Engineer: A loop tyrosine sits among arginines and small nonpolar residues on our target, the bacterial addiction module toxin RelE. The binder is an 89-residue helical minibinder.

The target sequence is: MKVIITDEAKVNFNKLDGSVKKQIIKALEKLETLKDPRDSGKALVANLNGLWRYRVGDYRLICLLKDDELIILLLNIVKRDEAYLDKNVKLLLKLKEKAEKSS

The starting binder is: DMEEFGQTIFAYDEMADAVGDKVKRTGDKKLAKLLRLFQRMVGKMEVLGNRIFAPDATEEQRKALFKEFLAKKNSKPFQKVFKKIKANQ

The two are predicted to dock like this:
Amino acid sequence: MKVIITDEAKVNFNKLDGSVKKQIIKALEKLETLKDPRDSGKALVANLNGLWRYRVGDYRLICLLKDDELIILLLNIVKRDEAYLDKNVKLLLKLKEKAEKSS
Amino acid sequence: DMEEFGQTIFAYDEMADAVGDKVKRTGDKKLAKLLRLFQRMVGKMEVLGNRIFAPDATEEQRKALFKEFLAKKNSKPFQKVFKKIKANQ
């Protein structure tokens, strides 16, 4: 499946240190090579259903898996201890809804 | 509510991951034992989630299962473990 990065994720990516950026790029390239992107990471559940979480050091890549389009949509990049905070969960829900409507 | 379940499990998984990294760095066997207990308790909540969000679950079943989830989350044994995990993340 191909990785596509949202404008929101690009903003957070551009703020990262260069070494972290390289780690994330490498992880995204590896993700595109997987036979099934669900072979790594972990599913989010309930109202976050359809979102998948991948680890890169202290950061989390939150993706929407669009199987019909063969797309892995990177919605946001957040630190591990911030990913589940109300503001970030509300943002993920908005981004998920936006991405599902535009299909 | 589905929102509380999803966000709660997400938080617990990330806390477990942070404590798991600390256990790996420090070799703390007491913390490792505590983490395994926490993950077992969270796993039982996740099993409830599989039933809550099953496509054939009735609204009455969802309400009862969600009440059971809240009872586990708010139980004294879980809250005791959770506070220690949170302090070590």
């Amino acid at each position: 499946m191909k990785v596509i990065i949202t404008d929101e994720a690009k903003v957070n990516f551009n703020k990262l240190d260069g070494s972290v950026k390289k780690q994330i790029i490498k992880a995204l390239e590896k993700l595109e090579t997987l036979k099934d992107p669900r072979d790594s990471g972990k599913a989010l559940v309930a109202n976050l259903n359809g979102l998948w979480r991948y680890r890169v050091g202290d950061y989390r890549l939150i993706c929407l898996l669009k199987d019909d389009e063969l797309i892995i949509l990177l919605l946001n990049i957040v630190k591990r201890d911030e990913a589940y905070l109300d503001k970030n969960v509300k943002l993920l829900l908005k981004l998920k809804e936006k991405a599902e409507k535009s299909s | 509510d589905m929102e509380e379940f999803g966000q709660t499990i997400f938080a617990y998984d990330e806390m477990a991951d942070a404590v798991g990294d600390k256990v790996k760095r420090t070799g703390d066997k007491k913390l490792a034992k505590l983490l395994r207990l926490f993950q077992r308790m969270v796993g039982k909540m996740e099993v409830l989630g599989n039933r809550i969000f099953a496509p054939d679950a009735t609204e009455e079943q969802r309400k009862a299962l969600f009440k059971e989830f809240l009872a586990k989350k708010n139980s004294k044994p879980f809250q005791k473990v959770f506070k220690k995990i949170k302090a070590n993340q």

How do they meet?

Analyst: All structures and binding effects here are computed estimates, with no experimental test behind them. That tyrosine is target Y84, and binder helix 1 lies against it. Acidic residues on that helix pair with target K42, R53, R55, R60 and R80, while helices 1 and 2 both touch the target loop running from K42 to L48.

Engineer: Do A18S and P77E together improve the binder's affinity?

Analyst: No, predicted affinity holds steady. Binder residue 18, in helix 1, rests against target R80 as either alanine or serine, so the added hydroxyl seems to matter little. Residue 77, in helix 4, has no lasting target contact in either form. The starting design remains the incumbent, the one to beat.

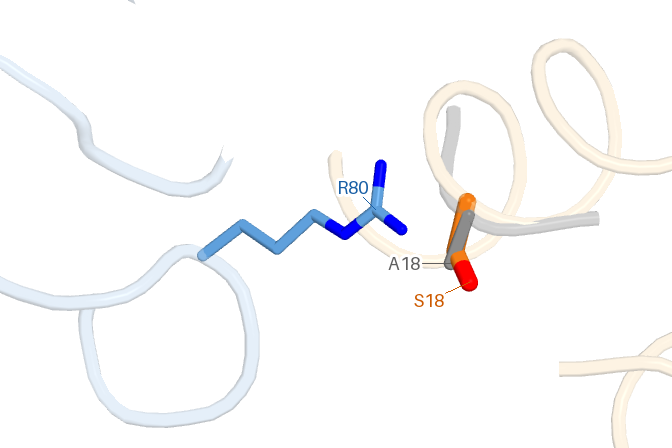
A18S beside target R80, with the old side chain gray, the new one orange and the target blue. Each close-up shows one of several predicted models, with close polar atoms joined by dashes; the description keeps to bonds found in a majority of the models.

Engineer: Would M2L with E14R hurt how the binder sticks?

Analyst: Yes, it's predicted to hurt badly. In the incumbent, binder M2 only grazes target A46 and N47, but E14 forms salt bridges with target R53 and R60. The candidate cannot be placed reliably. Putting a positive charge among arginines is the likely cause, though neither substitution is tested alone.

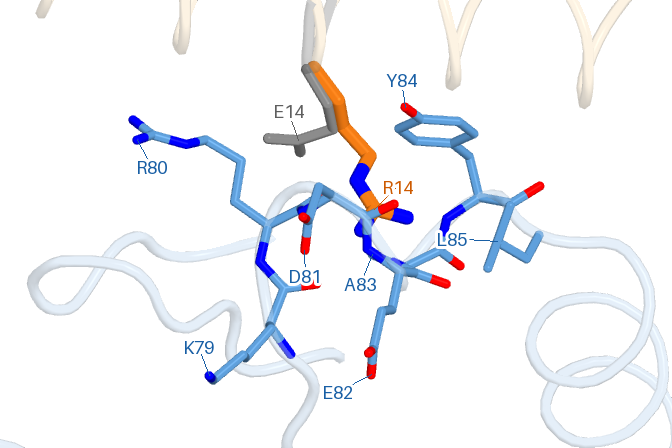
E14R, laid onto the earlier design's pose, with target residues K79 through L85.

Engineer: Does A11M impair binding?

Analyst: No, it improves predicted binding, and this candidate becomes the incumbent. Both side chains touch target Y84 from helix 1, but the longer, flexible methionine probably covers the ring better. Elsewhere, binder E3 and G6 gain backbone hydrogen bonds to target N47 and binder F10 reaches target I62, although binder Q7 loses its hydrogen bond to target D86.

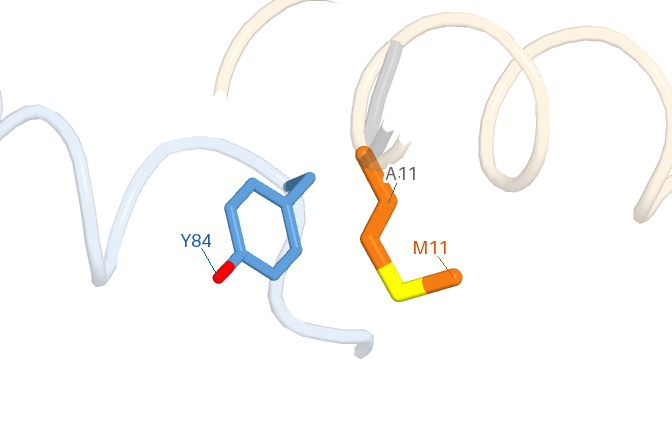
A11M beside target Y84.

Engineer: Following Q7Y and E14W, how does the candidate compare with the incumbent?

Analyst: It is expected to bind far worse, and no dependable bound arrangement emerges. The substitutions remove the binder glutamine that hydrogen-bonds to the backbone of target Y84 and the glutamate that pairs with target R53 and R60. Bulky aromatics plausibly suit these polar roles poorly, but their separate effects are unknown.

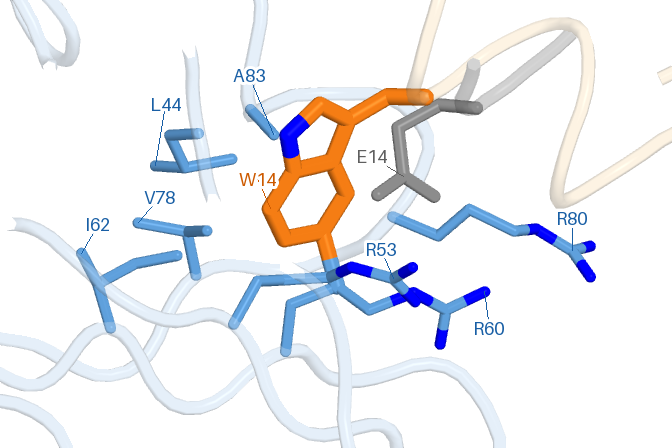
E14W among target residues including R53, R60, I62 and R80.

Engineer: Is Q7N likely to hurt the interaction?

Analyst: Yes, the prediction is that it does. Binder N7 still touches target V89 but loses the hydrogen bond to the Y84 backbone. Asparagine carries the same amide on a chain one carbon shorter, which suggests that reach matters. Binder D17 also loses its salt bridge with target R55. Q7 stays.

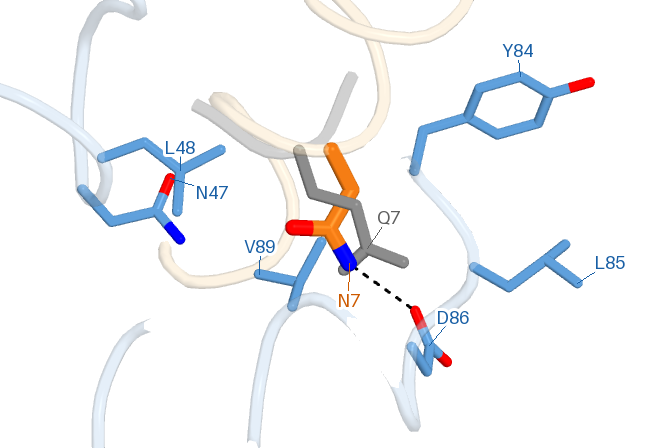
Q7N with nearby target residues, including Y84, D86 and V89.

Engineer: Which word fits binding with E3T, stronger or weaker?

Analyst: Neither; it is computed to be about equal. Binder residue 3, early in helix 1, hydrogen-bonds to target N47 through its backbone, which threonine can do as readily as glutamate. The incumbent keeps E3.

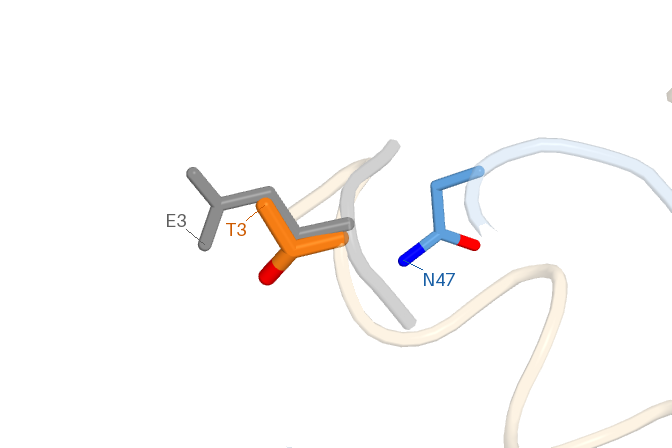
E3T beside target N47.

Engineer: Does G6F improve affinity for the target?

Analyst: No, predicted affinity drops sharply. Binder G6 makes a backbone hydrogen bond to target N47, and the candidate has no trustworthy placement. Glycine has only a hydrogen for a side chain, so it probably lets helix 1 approach the loop more closely than a phenyl ring allows.

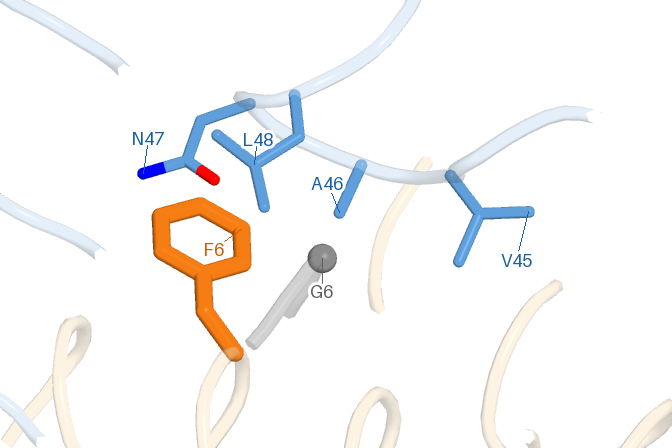
G6F with target V45, A46, N47 and L48.

Engineer: Would F10Q plus M11R hurt the binder's hold?

Analyst: Yes, it's predicted to hurt severely. Binder F10 nestles among target L44, R53, I62, A83 and Y84, with binder M11 also against Y84. The candidate's position is too uncertain to read contacts from. Polar replacements presumably spoil this largely hydrophobic packing, although the blame cannot be divided between them.

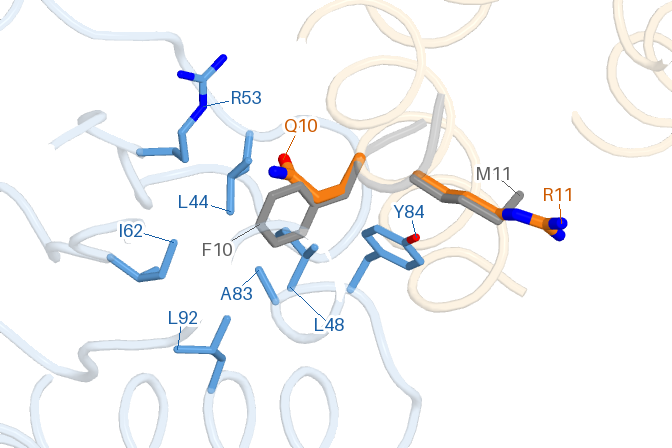
F10Q and M11R, laid onto the earlier design's pose, with target residues including L44, R53, I62 and Y84.

Engineer: Does E3M impair binding to the target?

Analyst: No, modelled binding is left intact. Binder M3 keeps the backbone hydrogen bond to target N47 and also leans on that residue. Binder Q7 regains its bond to target D86, while binder D17 loses its bridge to target R55. With no net advantage, the substitution is not carried forward.

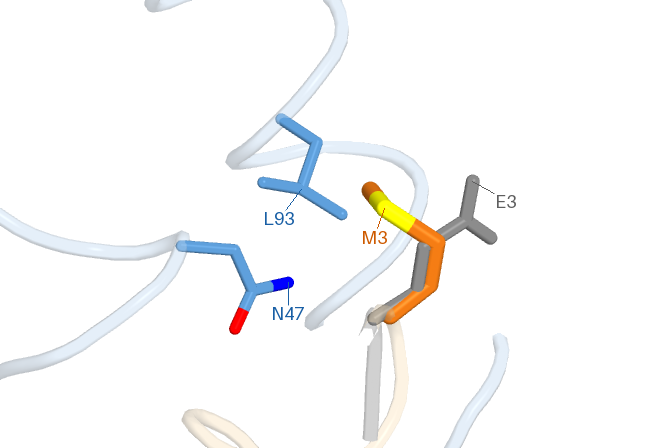
E3M with target N47 and L93.

Engineer: After D13I, how does binding compare with the incumbent's?

Analyst: It is predicted to be better, so I13 joins M11 in the incumbent. This helix 1 position gives up a salt bridge with target K42 but still lies against it; isoleucine may suit the lysine's hydrocarbon stem. In helix 2, binder G49 gains a hydrogen bond to target A46, backbone to backbone, and binder F53 meets target N49, so part of the benefit may be indirect.

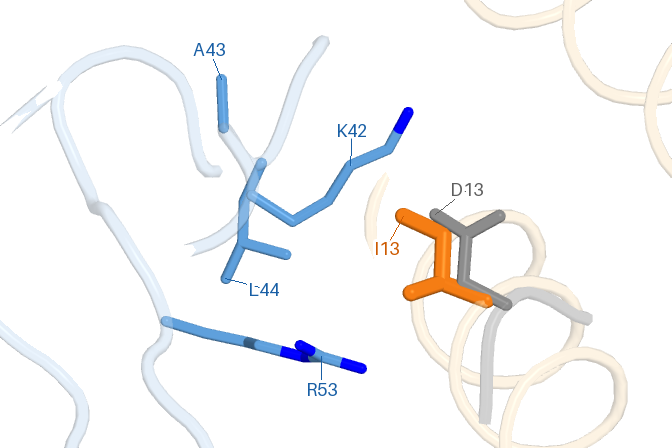
D13I with target K42, A43, L44 and R53.

Engineer: Should we expect E46Q to hurt the interaction?

Analyst: Yes, it is expected to hurt. Binder E46, in helix 2, forms a salt bridge with target K42, whereas neutral glutamine merely brushes target A43 and V45. Binder D17 picks up K42, but I13 loses it, and binder G6 loses its bond to target N47. The charge appears useful in this arrangement, and E46 stays.

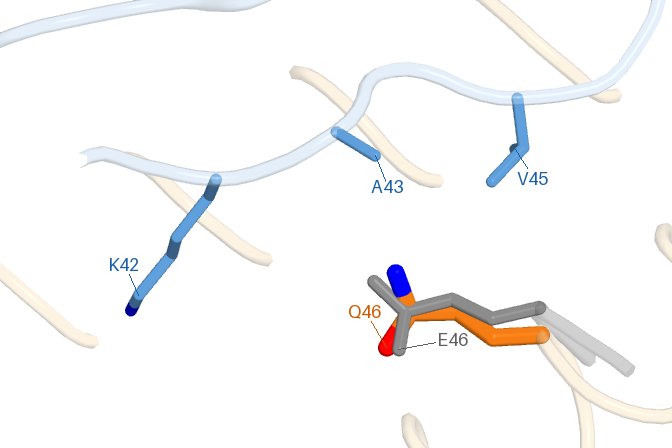
E46Q with target K42, A43 and V45.

Engineer: With E4K and P77E, is binding stronger or weaker?

Analyst: Stronger, by prediction, and both substitutions enter the incumbent. Binder E4 has no stable partner on the target, but K4 reaches from helix 1 to form a salt bridge with target D86. Binder E46 and N50 also settle against target V45. Residue 77 still makes no persistent contact, so the new charge pair is a plausible explanation, though E4K is never tested alone.

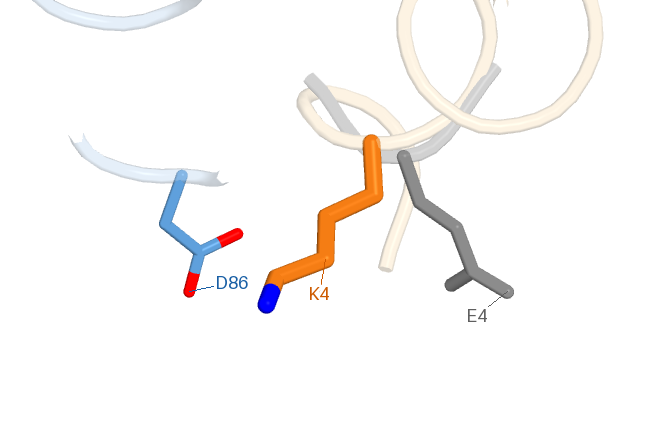
E4K beside target D86.

Engineer: Do M11E and G20E improve affinity?

Analyst: No, computed affinity falls steeply. Binder residue 11 loses its contact with target Y84, while residue 20 has no regular contact before or after. The binder shifts, shedding hydrogen bonds to target N47 and the Y84 backbone. This fits a preference for nonpolar surface at position 11, but G20E may contribute.

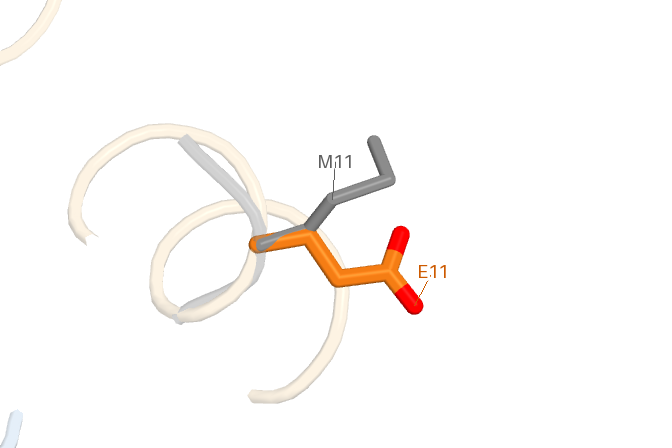
M11E, with the old binder laid onto the new pose and no target residue near enough to draw.

Engineer: Would E3D with E14N hurt how it sticks?

Analyst: Yes, it's predicted to hurt. Binder D3 preserves the backbone bond to target N47. Binder N14 hydrogen-bonds to the backbone of target R80 but lacks the salt bridges with R53 and R60, and binder F53 leaves target A46 and N47. Since position 3 tolerates other substitutions, the lost charge at 14 is the likelier cause.

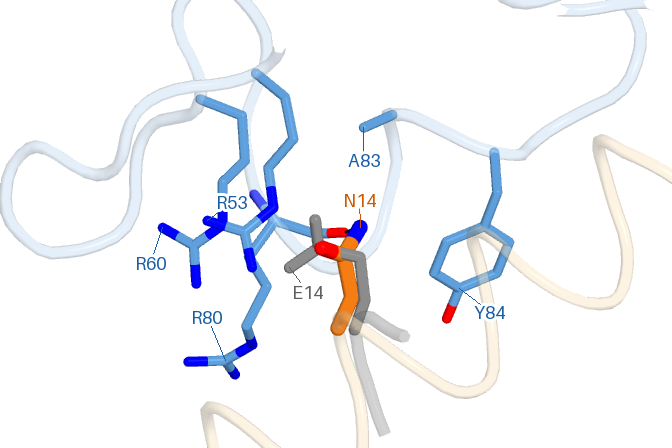
E14N with target R53, R60, R80, A83 and Y84.

Engineer: Do G6W and F53Y impair binding?

Analyst: Yes, predicted binding is greatly impaired, with no credible placement for the candidate. In the incumbent, binder G6 bonds to target N47, and binder F53, in helix 2, lies against target A46 and N47. Crowding by tryptophan would agree with the G6F result, while the effect of tyrosine's added hydroxyl stays unresolved.

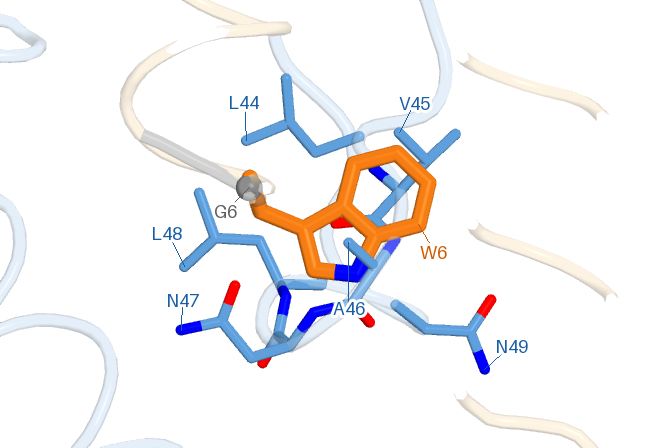
G6W, laid onto the earlier design's pose, with target residues L44 through N49.

Engineer: Following F5V and I9F, where does the candidate stand against the incumbent?

Analyst: It is modelled to bind better and becomes the incumbent. These helix 1 positions keep their partners, target A46 for residue 5 and target V45 for residue 9, so redistributing bulk may improve the fit. Binder F10 gains contact with target R53, and binder N50 trades contact with target V45 for a hydrogen bond to the A46 backbone. Salt bridges from binder D17 to target R60 and binder E46 to target K42 disappear.

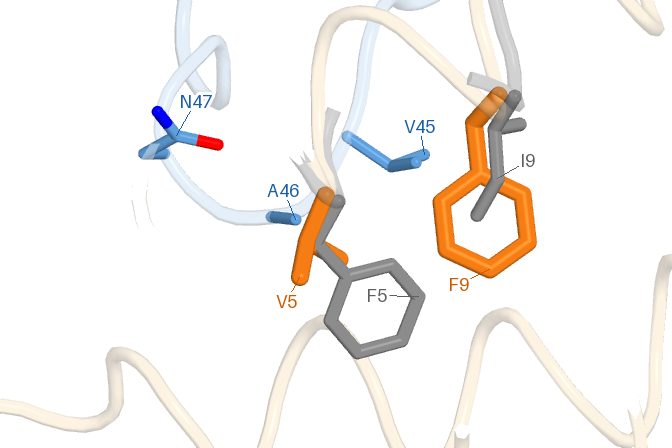
F5V and I9F with target V45, A46 and N47.

Engineer: Is E46Q likely to hurt the interaction in this incumbent?

Analyst: No, the predicted interaction stays about the same. Binder residue 46 touches target V45 as either glutamate or glutamine. The bridge to target K42 is already absent, which probably explains why removing the charge no longer carries a cost. The incumbent retains E46.

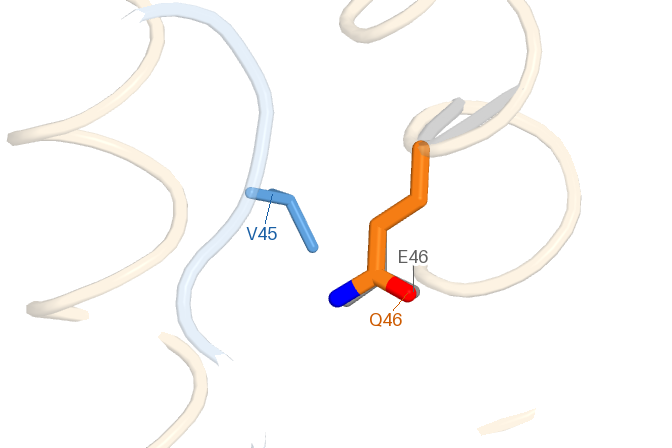
E46Q beside target V45.

Engineer: Which design comes out best overall?

Analyst: The one carrying E4K, F5V, I9F, A11M, D13I and P77E. It is predicted to bind far better than the start, with a confidently modelled interface.

Its sequence is: DMEKVGQTFFMYIEMADAVGDKVKRTGDKKLAKLLRLFQRMVGKMEVLGNRIFAPDATEEQRKALFKEFLAKKNSKEFQKVFKKIKANQ

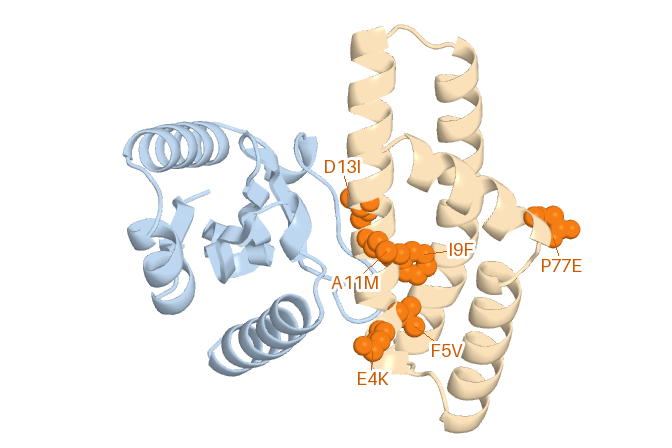
The whole final complex, with the target pale blue, the binder pale orange and side chains that differ from the start as orange spheres.

Engineer: What does this target want from a binder?

Analyst: The predictions favor an interface carried by helix 1, with hydrophobic F10 and M11 against target Y84 and a glutamine at 7 long enough to reach that tyrosine's backbone. They also favor complementary charges: binder E14 facing target R53 and R60, binder D17 and D21 near target R55, and probably binder K4 opposite target D86.

Along the target loop from K42 to L48, they favor glycine at binder position 6, with nonpolar V5, F9 and I13, supported by N50 and F53 from helix 2. Position 3 tolerates different side chains, apparently because it bonds through its backbone, and a negative charge at 46 seems to matter only while it pairs with target K42. The things to avoid are bulk at 6, a shorter amide at 7, polar replacements across 10 and 11, and loss of the acid at 14, with the last two inferred from paired substitutions.